# Fitting a nanobody to a bacterial DUF469 protein

The surface this nanobody covers on its target, a bacterial DUF469 domain-containing protein, has three parts: a group of beta strands, the end of a helix, and a C-terminal loop rich in aromatic and acidic residues.

Target sequence: MATNRSRRLRKKMRVDEFQELGFDITWTFDASVSEAEIDATVDKFIEEVIEARKLGFHGGGHIEWEGIIATQTIGKCTEEDIAAVKAFWAGQKVTQLEVSELYDIWWS

Starting nanobody (VHH): QLQLVESGGGLVQAGGSLRLSCTASGSTSRMGWFRQGPGKEREFVAVINVGLGSTYYVDSVKGRFTISRDNAKNTLYLQMNSLKSEDTAVYYCAANKILQPNYIYWGKGTRVTVSS

Folding the sequences together gives this model.
């Protein structure tokens, strides 16, 4: 159902086309992975998945990582984005990978 | 599993200030404040996205309240300035654990009374 609110009001309320959807992610590198390998793998993740899909990763770690993935501009992550992230990490030396479902990054 | 402990509530005159604190026992993705005034439903006040660092406020508190977080202490703050009688409420700390966006953990609340 289309809303009857003005575009300006929808933007202020962060609903409809101005809703922002993201998801949480955690992963843990295998203890055998060196710092250099960690850096290279994370750089590859950022370049091949995050930037390639016009997303952003906001987080940190060393062996254990956590953060949020959201779009670079106002927008919605999709189930396809989650799938791409999972596919990347399935091929890496990690002992743990978890992602959340999509959610509104604000409590609006 | 996630424990939220609020403090800082009290009695204050209109125009005054208070700072609320909330310490979380673990990693969070969103943290914020809700409040429930006399005879009213619990309402959203402010939120911080821990990962993004960005904040959002209900219109009635914009410019008067500031939400912030000390990552090292895992402690959330709400600085409340220019308090009005309508700000009288029990203020609840609220949070999501990382990876659990559909479950909100609640503190027990801290009472703020703004007198004339």
């Amino acid at each position: 159902m289309a809303t009857n609110r003005s575009r300006r009001l929808r933007k202020k309320m962060r609903v409809d086309e101005f809703q922002e959807l993201g998801f949480d992610i955690t992963w843990t590198f295998d203890a055998s992975v060196s710092e250099a390998e960690i850096d290279a793998t994370v750089d590859k993740f950022i370049e091949e998945v995050i930037e390639a899909r016009k997303l952003g990763f906001h987080g940190g770690g060393h062996i254990e990582w956590e953060g949020i993935i959201a779009t670079q501009t106002i927008g919605k992550c999709t189930e396809e984005d989650i799938a791409a992230v999972k596919a990347f990490w399935a091929g890496q030396k990690v002992t743990q990978l978890e992602v959340s479902e999509l959610y509104d990054i604000w409590w609006s | 599993q996630l424990q939220l402990v609020e403090s800082g509530g009290g009695l204050v005159q209109a125009g005054g200030s208070l700072r609320l604190s909330c310490t979380a026992s673990g990693s969070t993705s969103r943290m914020g404040w809700f409040r429930q005034g006399p005879g009213k439903e619990r309402e959203f006040v402010a939120v911080i996205n821990v990962g993004l660092g960005s904040t959002y406020y209900v219109d009635s508190v914009k410019g008067r309240f500031t939400i912030s977080r000390d990552n090292a202490k895992n402690t959330l703050y709400l600085q409340m300035n220019s308090l009005k009688s309508e700000d009288t409420a029990v203020y609840y700390c609220a949070a999501n654990k990382i990876l659990q966006p559909n479950y909100i953990y609640w503190g027990k609340g801290t009472r703020v009374t703004v007198s004339s």

Every structure here, and every rise, fall or standstill in binding, is computed rather than measured. Numbering runs sequentially along each chain and follows no antibody scheme. All mutations are in the binder, and each variant is built from, and compared with, the best design so far.

## The C-terminal loop and the neighboring strands

The first variant is Asn102→Val, at a binder residue that hydrogen bonds to Glu101 in the target's C-terminal loop. Basically, the mutation pushes predicted binding downward, and it is dropped. Valine only grazes the glutamate and has no polar group to offer it, so the missing hydrogen bond is the likely cost, even though binder Pro101 now rests against that residue.

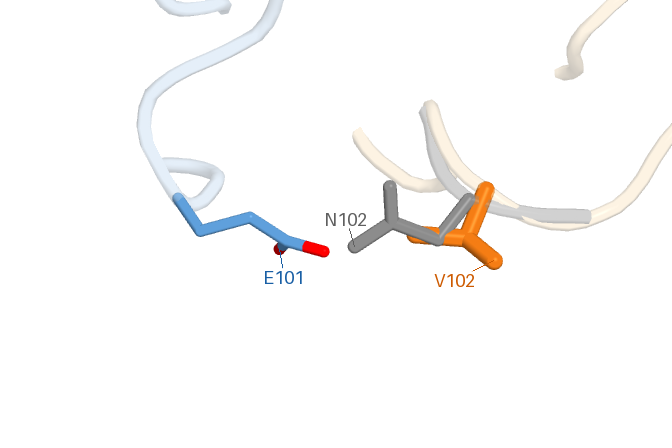
Asn102→Val beside target Glu101, with the old side chain in gray, the new one in orange and the target in blue. Only one of the repeated predictions is pictured each time, with dashes for its possible hydrogen bonds; the discussion ignores those that don't recur across predictions.

Arg30→Trp and Ser54→Phe come together. The arginine lies against target Tyr103, Ile105 and Trp107 and hydrogen bonds to the backbone of Asp104, while the serine touches target Trp106. The expectation is that the pair greatly weakens binding, so neither is kept. The variant cannot be placed reliably on the target. Two large rings may crowd the loop, but their effects cannot be separated.

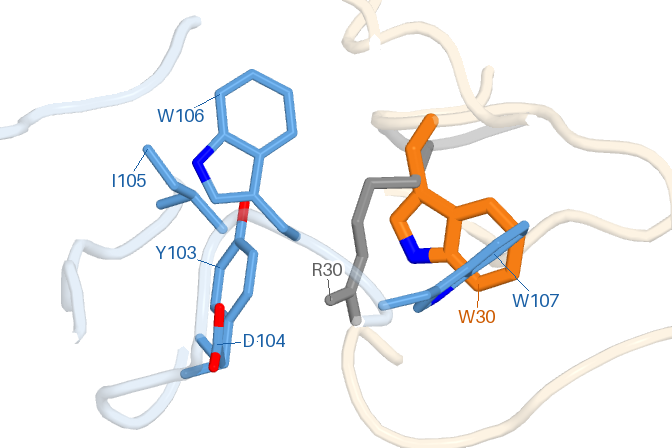
Arg30→Trp, with the variant laid onto the earlier design's pose, beside target residues Tyr103 through Trp107.

Gly51→Tyr adds a side chain where the binder only brushes His58 and Ile68 on the target's strands. This mutant is predicted to bind more tightly than the starting design, and it becomes the best design so far. The tyrosine spreads over target His58, Gly59, Glu66, Gly67 and Ile68 and hydrogen bonds to Glu66. Glycines leave a strand's surface open, which probably makes room for a flat ring.

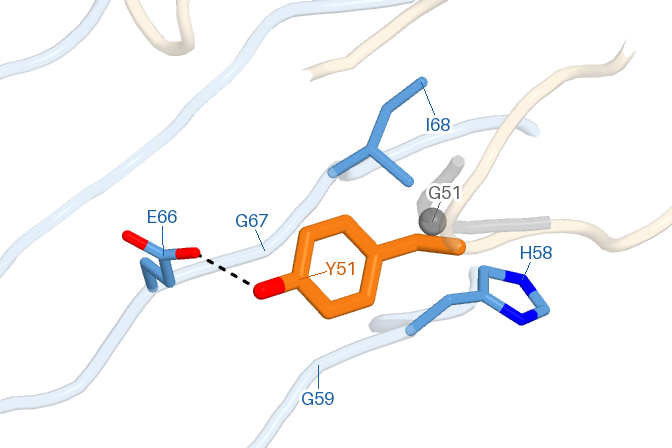
Gly51→Tyr with target His58, Gly59, Glu66, Gly67 and Ile68.

Next is Asn49→Leu. In the Tyr51 design, the asparagine makes only glancing contact with target Ile68, Ile105 and Trp106. In short, the mutation moves modelled binding upward, and it is carried forward. Leucine settles against target Ile105 and Trp106, and binder Arg30 gains a hydrogen bond to the Ile105 backbone. A nonpolar side chain of similar size seems to suit these greasy neighbors better than an amide.

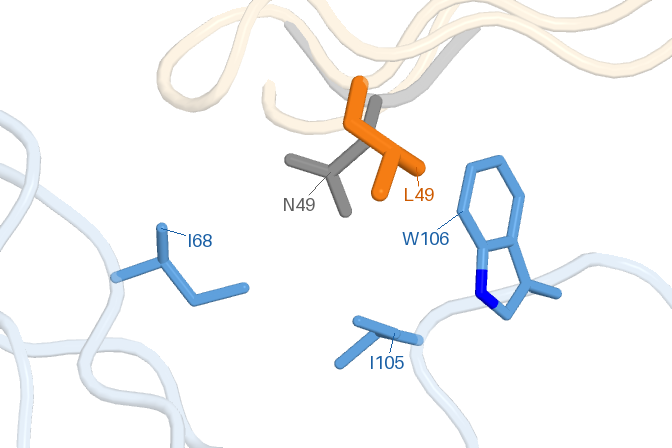
Asn49→Leu with target Ile68, Ile105 and Trp106.

Arg30→Leu replaces a side chain that now touches target Tyr103 and Trp107 and hydrogen bonds to the backbone of Asp104 and Ile105. The prediction is that binding weakens sharply, so arginine stays. No dependable bound arrangement emerges for this variant. A plausible reason is that leucine's side chain cannot donate hydrogen bonds to the loop's carbonyl oxygens.

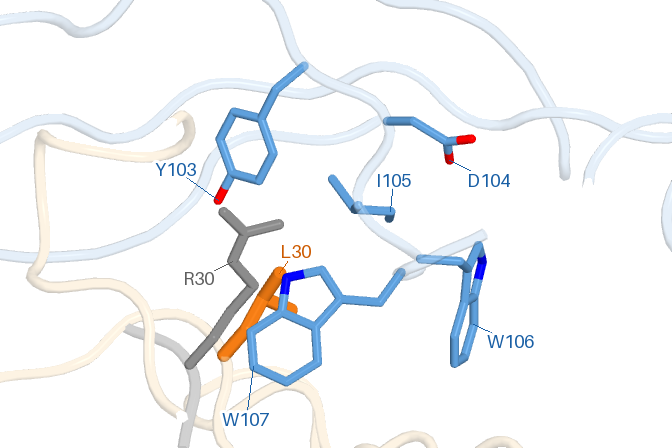
Arg30→Leu with target residues Tyr103 through Trp107.

Asn96→Val alters a residue that both leans on target Trp107 and hydrogen bonds to it. The mutant is expected to bind less tightly than the best design so far and is set aside. Valine still touches the tryptophan but loses the hydrogen bond. Binder Arg30 also loses its bond to target Asp104, and binder Leu52 leaves target Ile68, so the cost may extend beyond the mutated site.

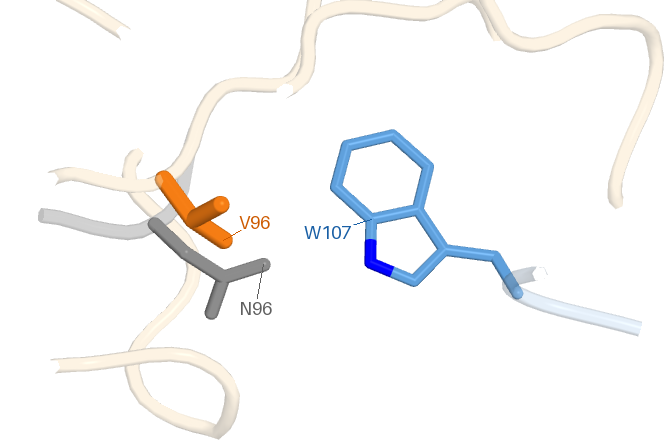
Asn96→Val beside target Trp107.

Tyr51→Ser exchanges the ring lying across the target's strands, hydrogen bonded to Glu66, for a short side chain that also bears a hydroxyl. Basically, this pushes computed binding downward, and tyrosine is retained. Serine reaches only target His58. The hydroxyl evidently needs the ring, which covers the surface and carries it out to the glutamate.

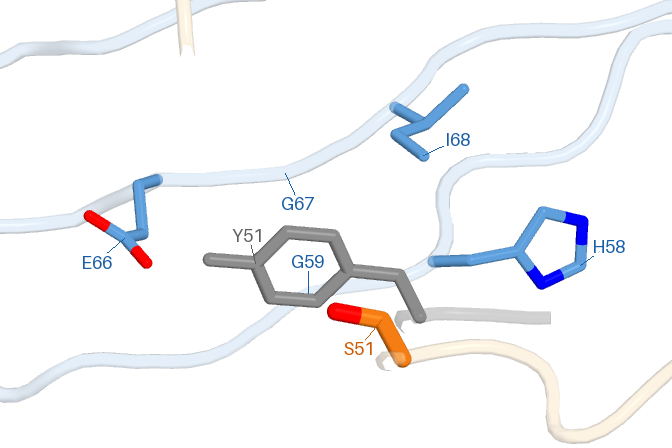
Tyr51→Ser with target His58, Gly59, Glu66, Gly67 and Ile68.

## The helix end and the acidic strand residues

Leu52→Ile is paired with Tyr56→Leu. Beforehand, Leu52 touches target His58 and Ile68, and Tyr56 lies against target Arg14 and Trp106. The expectation is that the pair strengthens binding, and both mutations join Tyr51 and Leu49 in the best design so far.

Ile52 keeps the same partners, while Leu56 meets Met13 in the target's helix, along with Trp106 and Trp107. Binder Arg30 trades its contacts with target Tyr103 and Trp107 for one with Trp106, adding hydrogen bonds to the backbone of Trp106 and Ser108. Binder Phe34 also leaves Trp107. The loop may sit more snugly this way, though neither mutation can take the credit alone.

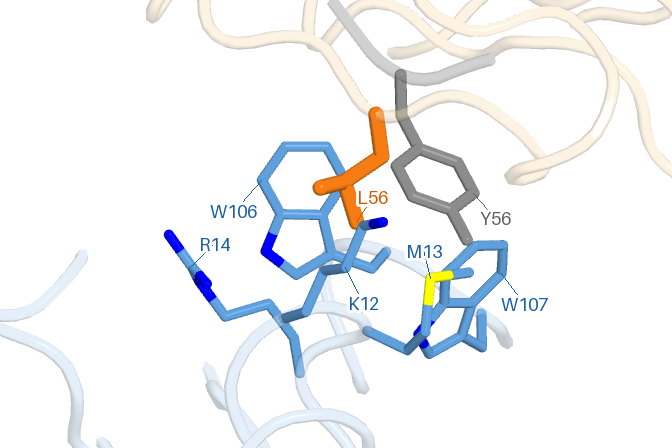
Tyr56→Leu with target Lys12, Met13, Arg14, Trp106 and Trp107.

Ser29→Arg lengthens a residue that scarcely reaches target Asp24 and Tyr103. The mutant is predicted to bind about as well as the best design so far, and it is not adopted. Arginine forms a salt bridge with Asp24 and lies against Tyr103, hydrogen bonding to it, while binder Arg30 loses its packing against target Ile105. The contacts alone do not explain the tie. Perhaps stripping water from the charges cancels the gain.

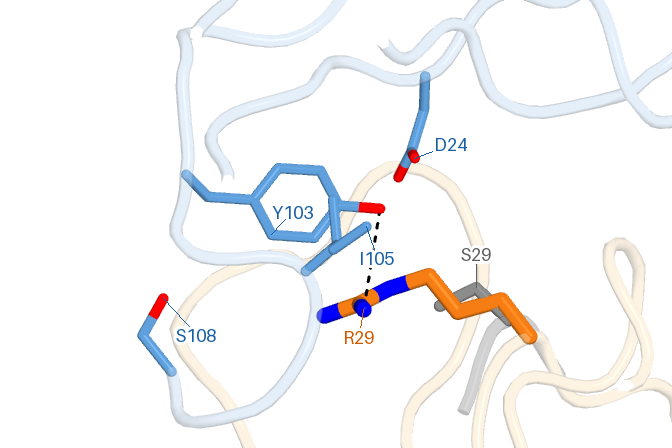
Ser29→Arg with target Asp24, Tyr103, Ile105 and Ser108.

Another variant combines Leu49→Asn with Ile98→Leu. Leu49 sits on target Ile105 and Trp106, and Ile98 on target Asp24, Glu66 and Gly67. Taken together, the mutations push predicted binding downward, and both are discarded. Asn49 hardly meets the target, Leu98 loses Gly67, and binder Arg30 gives up its backbone bonds to target Ile105 and Ser108. This agrees with the earlier preference for leucine at 49, although position 98 may contribute.

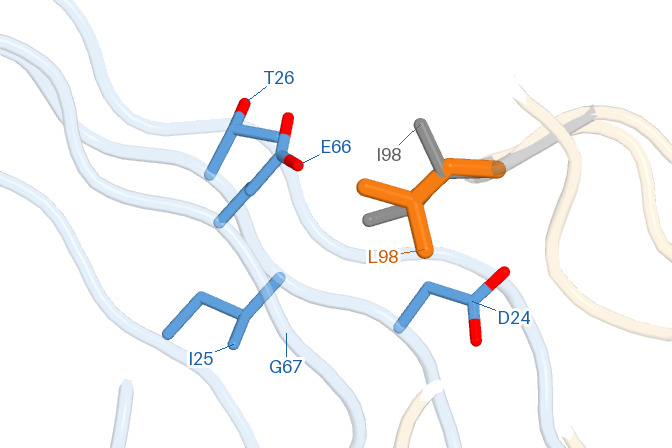
Ile98→Leu with target Asp24, Ile25, Thr26, Glu66 and Gly67.

## The backbone and tryptophans of the loop

Arg30→Phe changes a residue that now rests on target Ile105 and Trp106 and hydrogen bonds to the backbone of Asp104, Ile105, Trp106 and Ser108. The prediction is much weaker binding, so the design stays as it is. The variant has no trustworthy placement on the target. Phenylalanine is flat, like arginine's tip, but presumably cannot stand in for it without hydrogen bond donors or a charge.

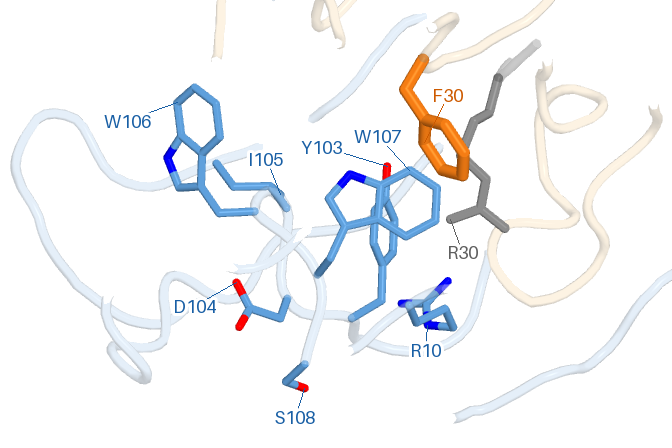
Arg30→Phe with target Arg10 and residues Tyr103 through Ser108.

Arg30→Leu is tried again, now in the design carrying Ile52 and Leu56, where the arginine follows the target backbone from Asp104 to Ser108. The mutant is expected to bind far less tightly than the best design so far and is dropped. Leucine does touch target Trp107, but the arginine's hydrogen bonds are all gone. Nonpolar contact appears to be a poor substitute for them.

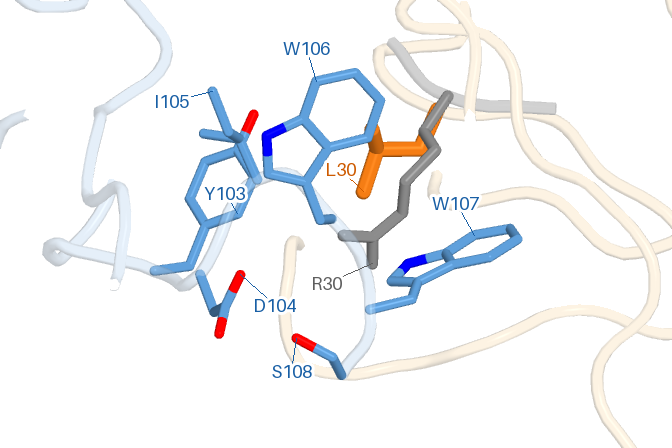
Arg30→Leu with target residues Tyr103 through Ser108.

Leu49→Asn and Leu56→Tyr restore two starting residues. Both leucines touch target Trp106, with Leu49 also on Ile105 and Leu56 on Met13 and Trp107. Basically, the pair drives modelled binding steeply downward, and the leucines stay. Asn49 only skims the surface, Tyr56 returns to target Arg14 and Trp106, and binder Arg30 loses its backbone bonds to target Ile105 and Trp106. The leucines may jointly hold the loop where the arginine can engage it.

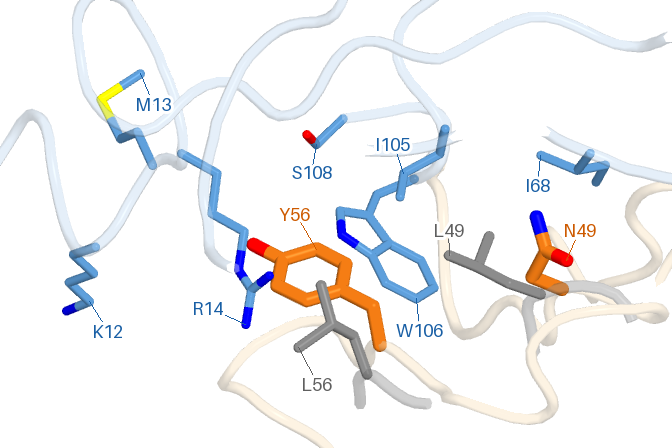
Leu56→Tyr and Leu49→Asn with target residues including Met13, Arg14, Ile105 and Trp106.

## Across the strands and back to the loop

Ser27→Phe and Tyr51→Arg change two residues that hydrogen bond to target Glu66. The tyrosine also covers target His58, Gly67 and Ile68. The expectation is that binding weakens greatly, and neither is kept. Phe27 finds no lasting contact, while Arg51 touches target Gly59 and forms a salt bridge with Glu66. That charge pair apparently cannot repay the combined loss of the ring's coverage and the serine's bond.

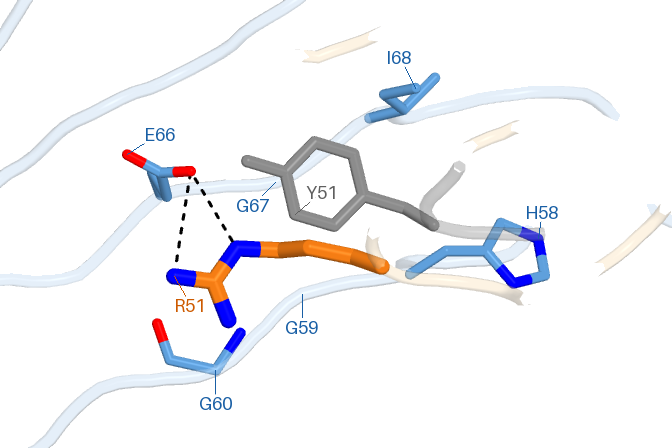
Tyr51→Arg with target His58, Gly59, Gly60, Glu66, Gly67 and Ile68.

Ser29→Phe puts a ring where serine lightly brushes target Asp24 and Tyr103. The mutant is predicted to bind less well than the best design so far, so serine remains. The ring lies against target Asp24, Ile68 and Tyr103, but binder Arg30 next door loses its backbone bonds to target Trp106 and Ser108. The added surface probably comes at the expense of more valuable interactions.

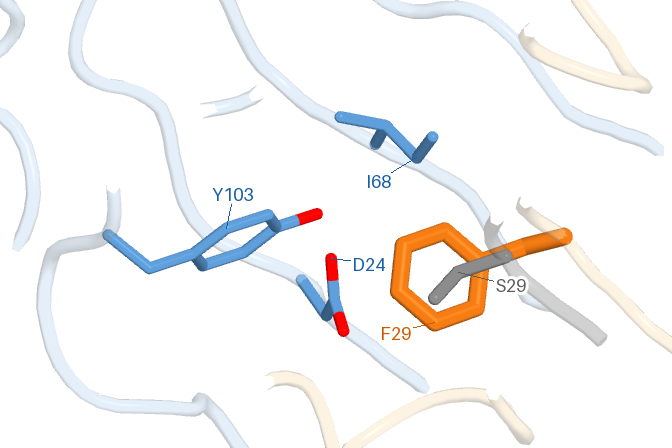
Ser29→Phe with target Asp24, Ile68 and Tyr103.

Ile98→Glu replaces the side chain resting on target Asp24, Glu66 and Gly67. In short, it sends computed binding far downward, and isoleucine is retained. The new carboxylate sits close to that of target Glu66, which also loses its hydrogen bond to binder Tyr51. Repulsion between like charges is the likely cause.

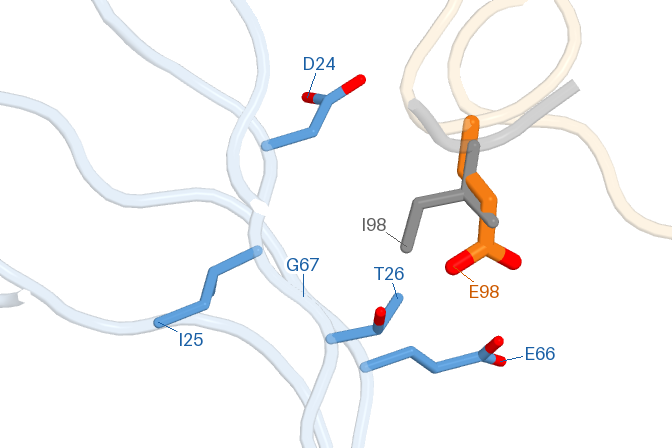
Ile98→Glu with target Asp24, Ile25, Thr26, Glu66 and Gly67.

Leu49→Tyr offers an aromatic ring to target Ile105 and Trp106, the leucine's partners. The prediction is a large loss of binding, so leucine stays. Tyrosine touches the same residues, but binder Arg30 loses its packing against target Ile105 and its backbone bonds to Asp104 and Trp106. The larger side chain may nudge the loop out of line with the arginine.

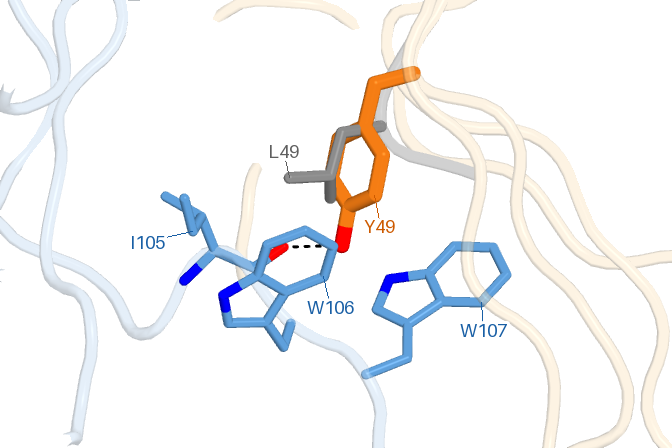
Leu49→Tyr with target Ile105, Trp106 and Trp107.

## The whole interface

The best design of the series carries Asn49→Leu, Gly51→Tyr, Leu52→Ile and Tyr56→Leu. It is predicted to bind far better than the starting design, and its interface is modelled with confidence.

Final sequence: QLQLVESGGGLVQAGGSLRLSCTASGSTSRMGWFRQGPGKEREFVAVILVYIGSTLYVDSVKGRFTISRDNAKNTLYLQMNSLKSEDTAVYYCAANKILQPNYIYWGKGTRVTVSS

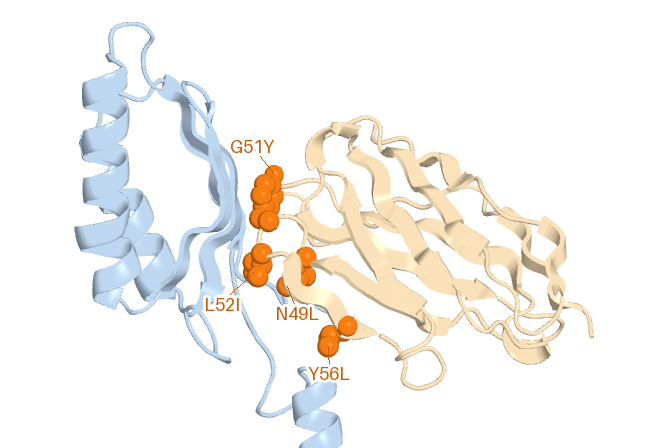
The whole final complex, with the target in pale blue, the binder in pale orange and the side chains that differ from the start as orange spheres.

At the target's C-terminal loop, the predictions favor arginine at binder position 30, donating hydrogen bonds to the backbone. Every variant that replaces it fares far worse. Nearby they favor medium-sized nonpolar side chains: leucine at 49, in preference to asparagine or tyrosine, and leucine at 56 with isoleucine at 52, although those two are never tested singly. The hydrogen bonding asparagines at 96 and 102 are both preferred to valine.

On the strands, the predictions favor tyrosine at binder position 51, broad enough to cover the glycine-rich surface and able to bond to target Glu66, with an uncharged isoleucine at 98. They argue against negative charge beside Glu66, and against rings at binder positions 29 or 49 that appear to disturb Arg30. A new contact is most promising here when it leaves that arginine's hold on the loop intact.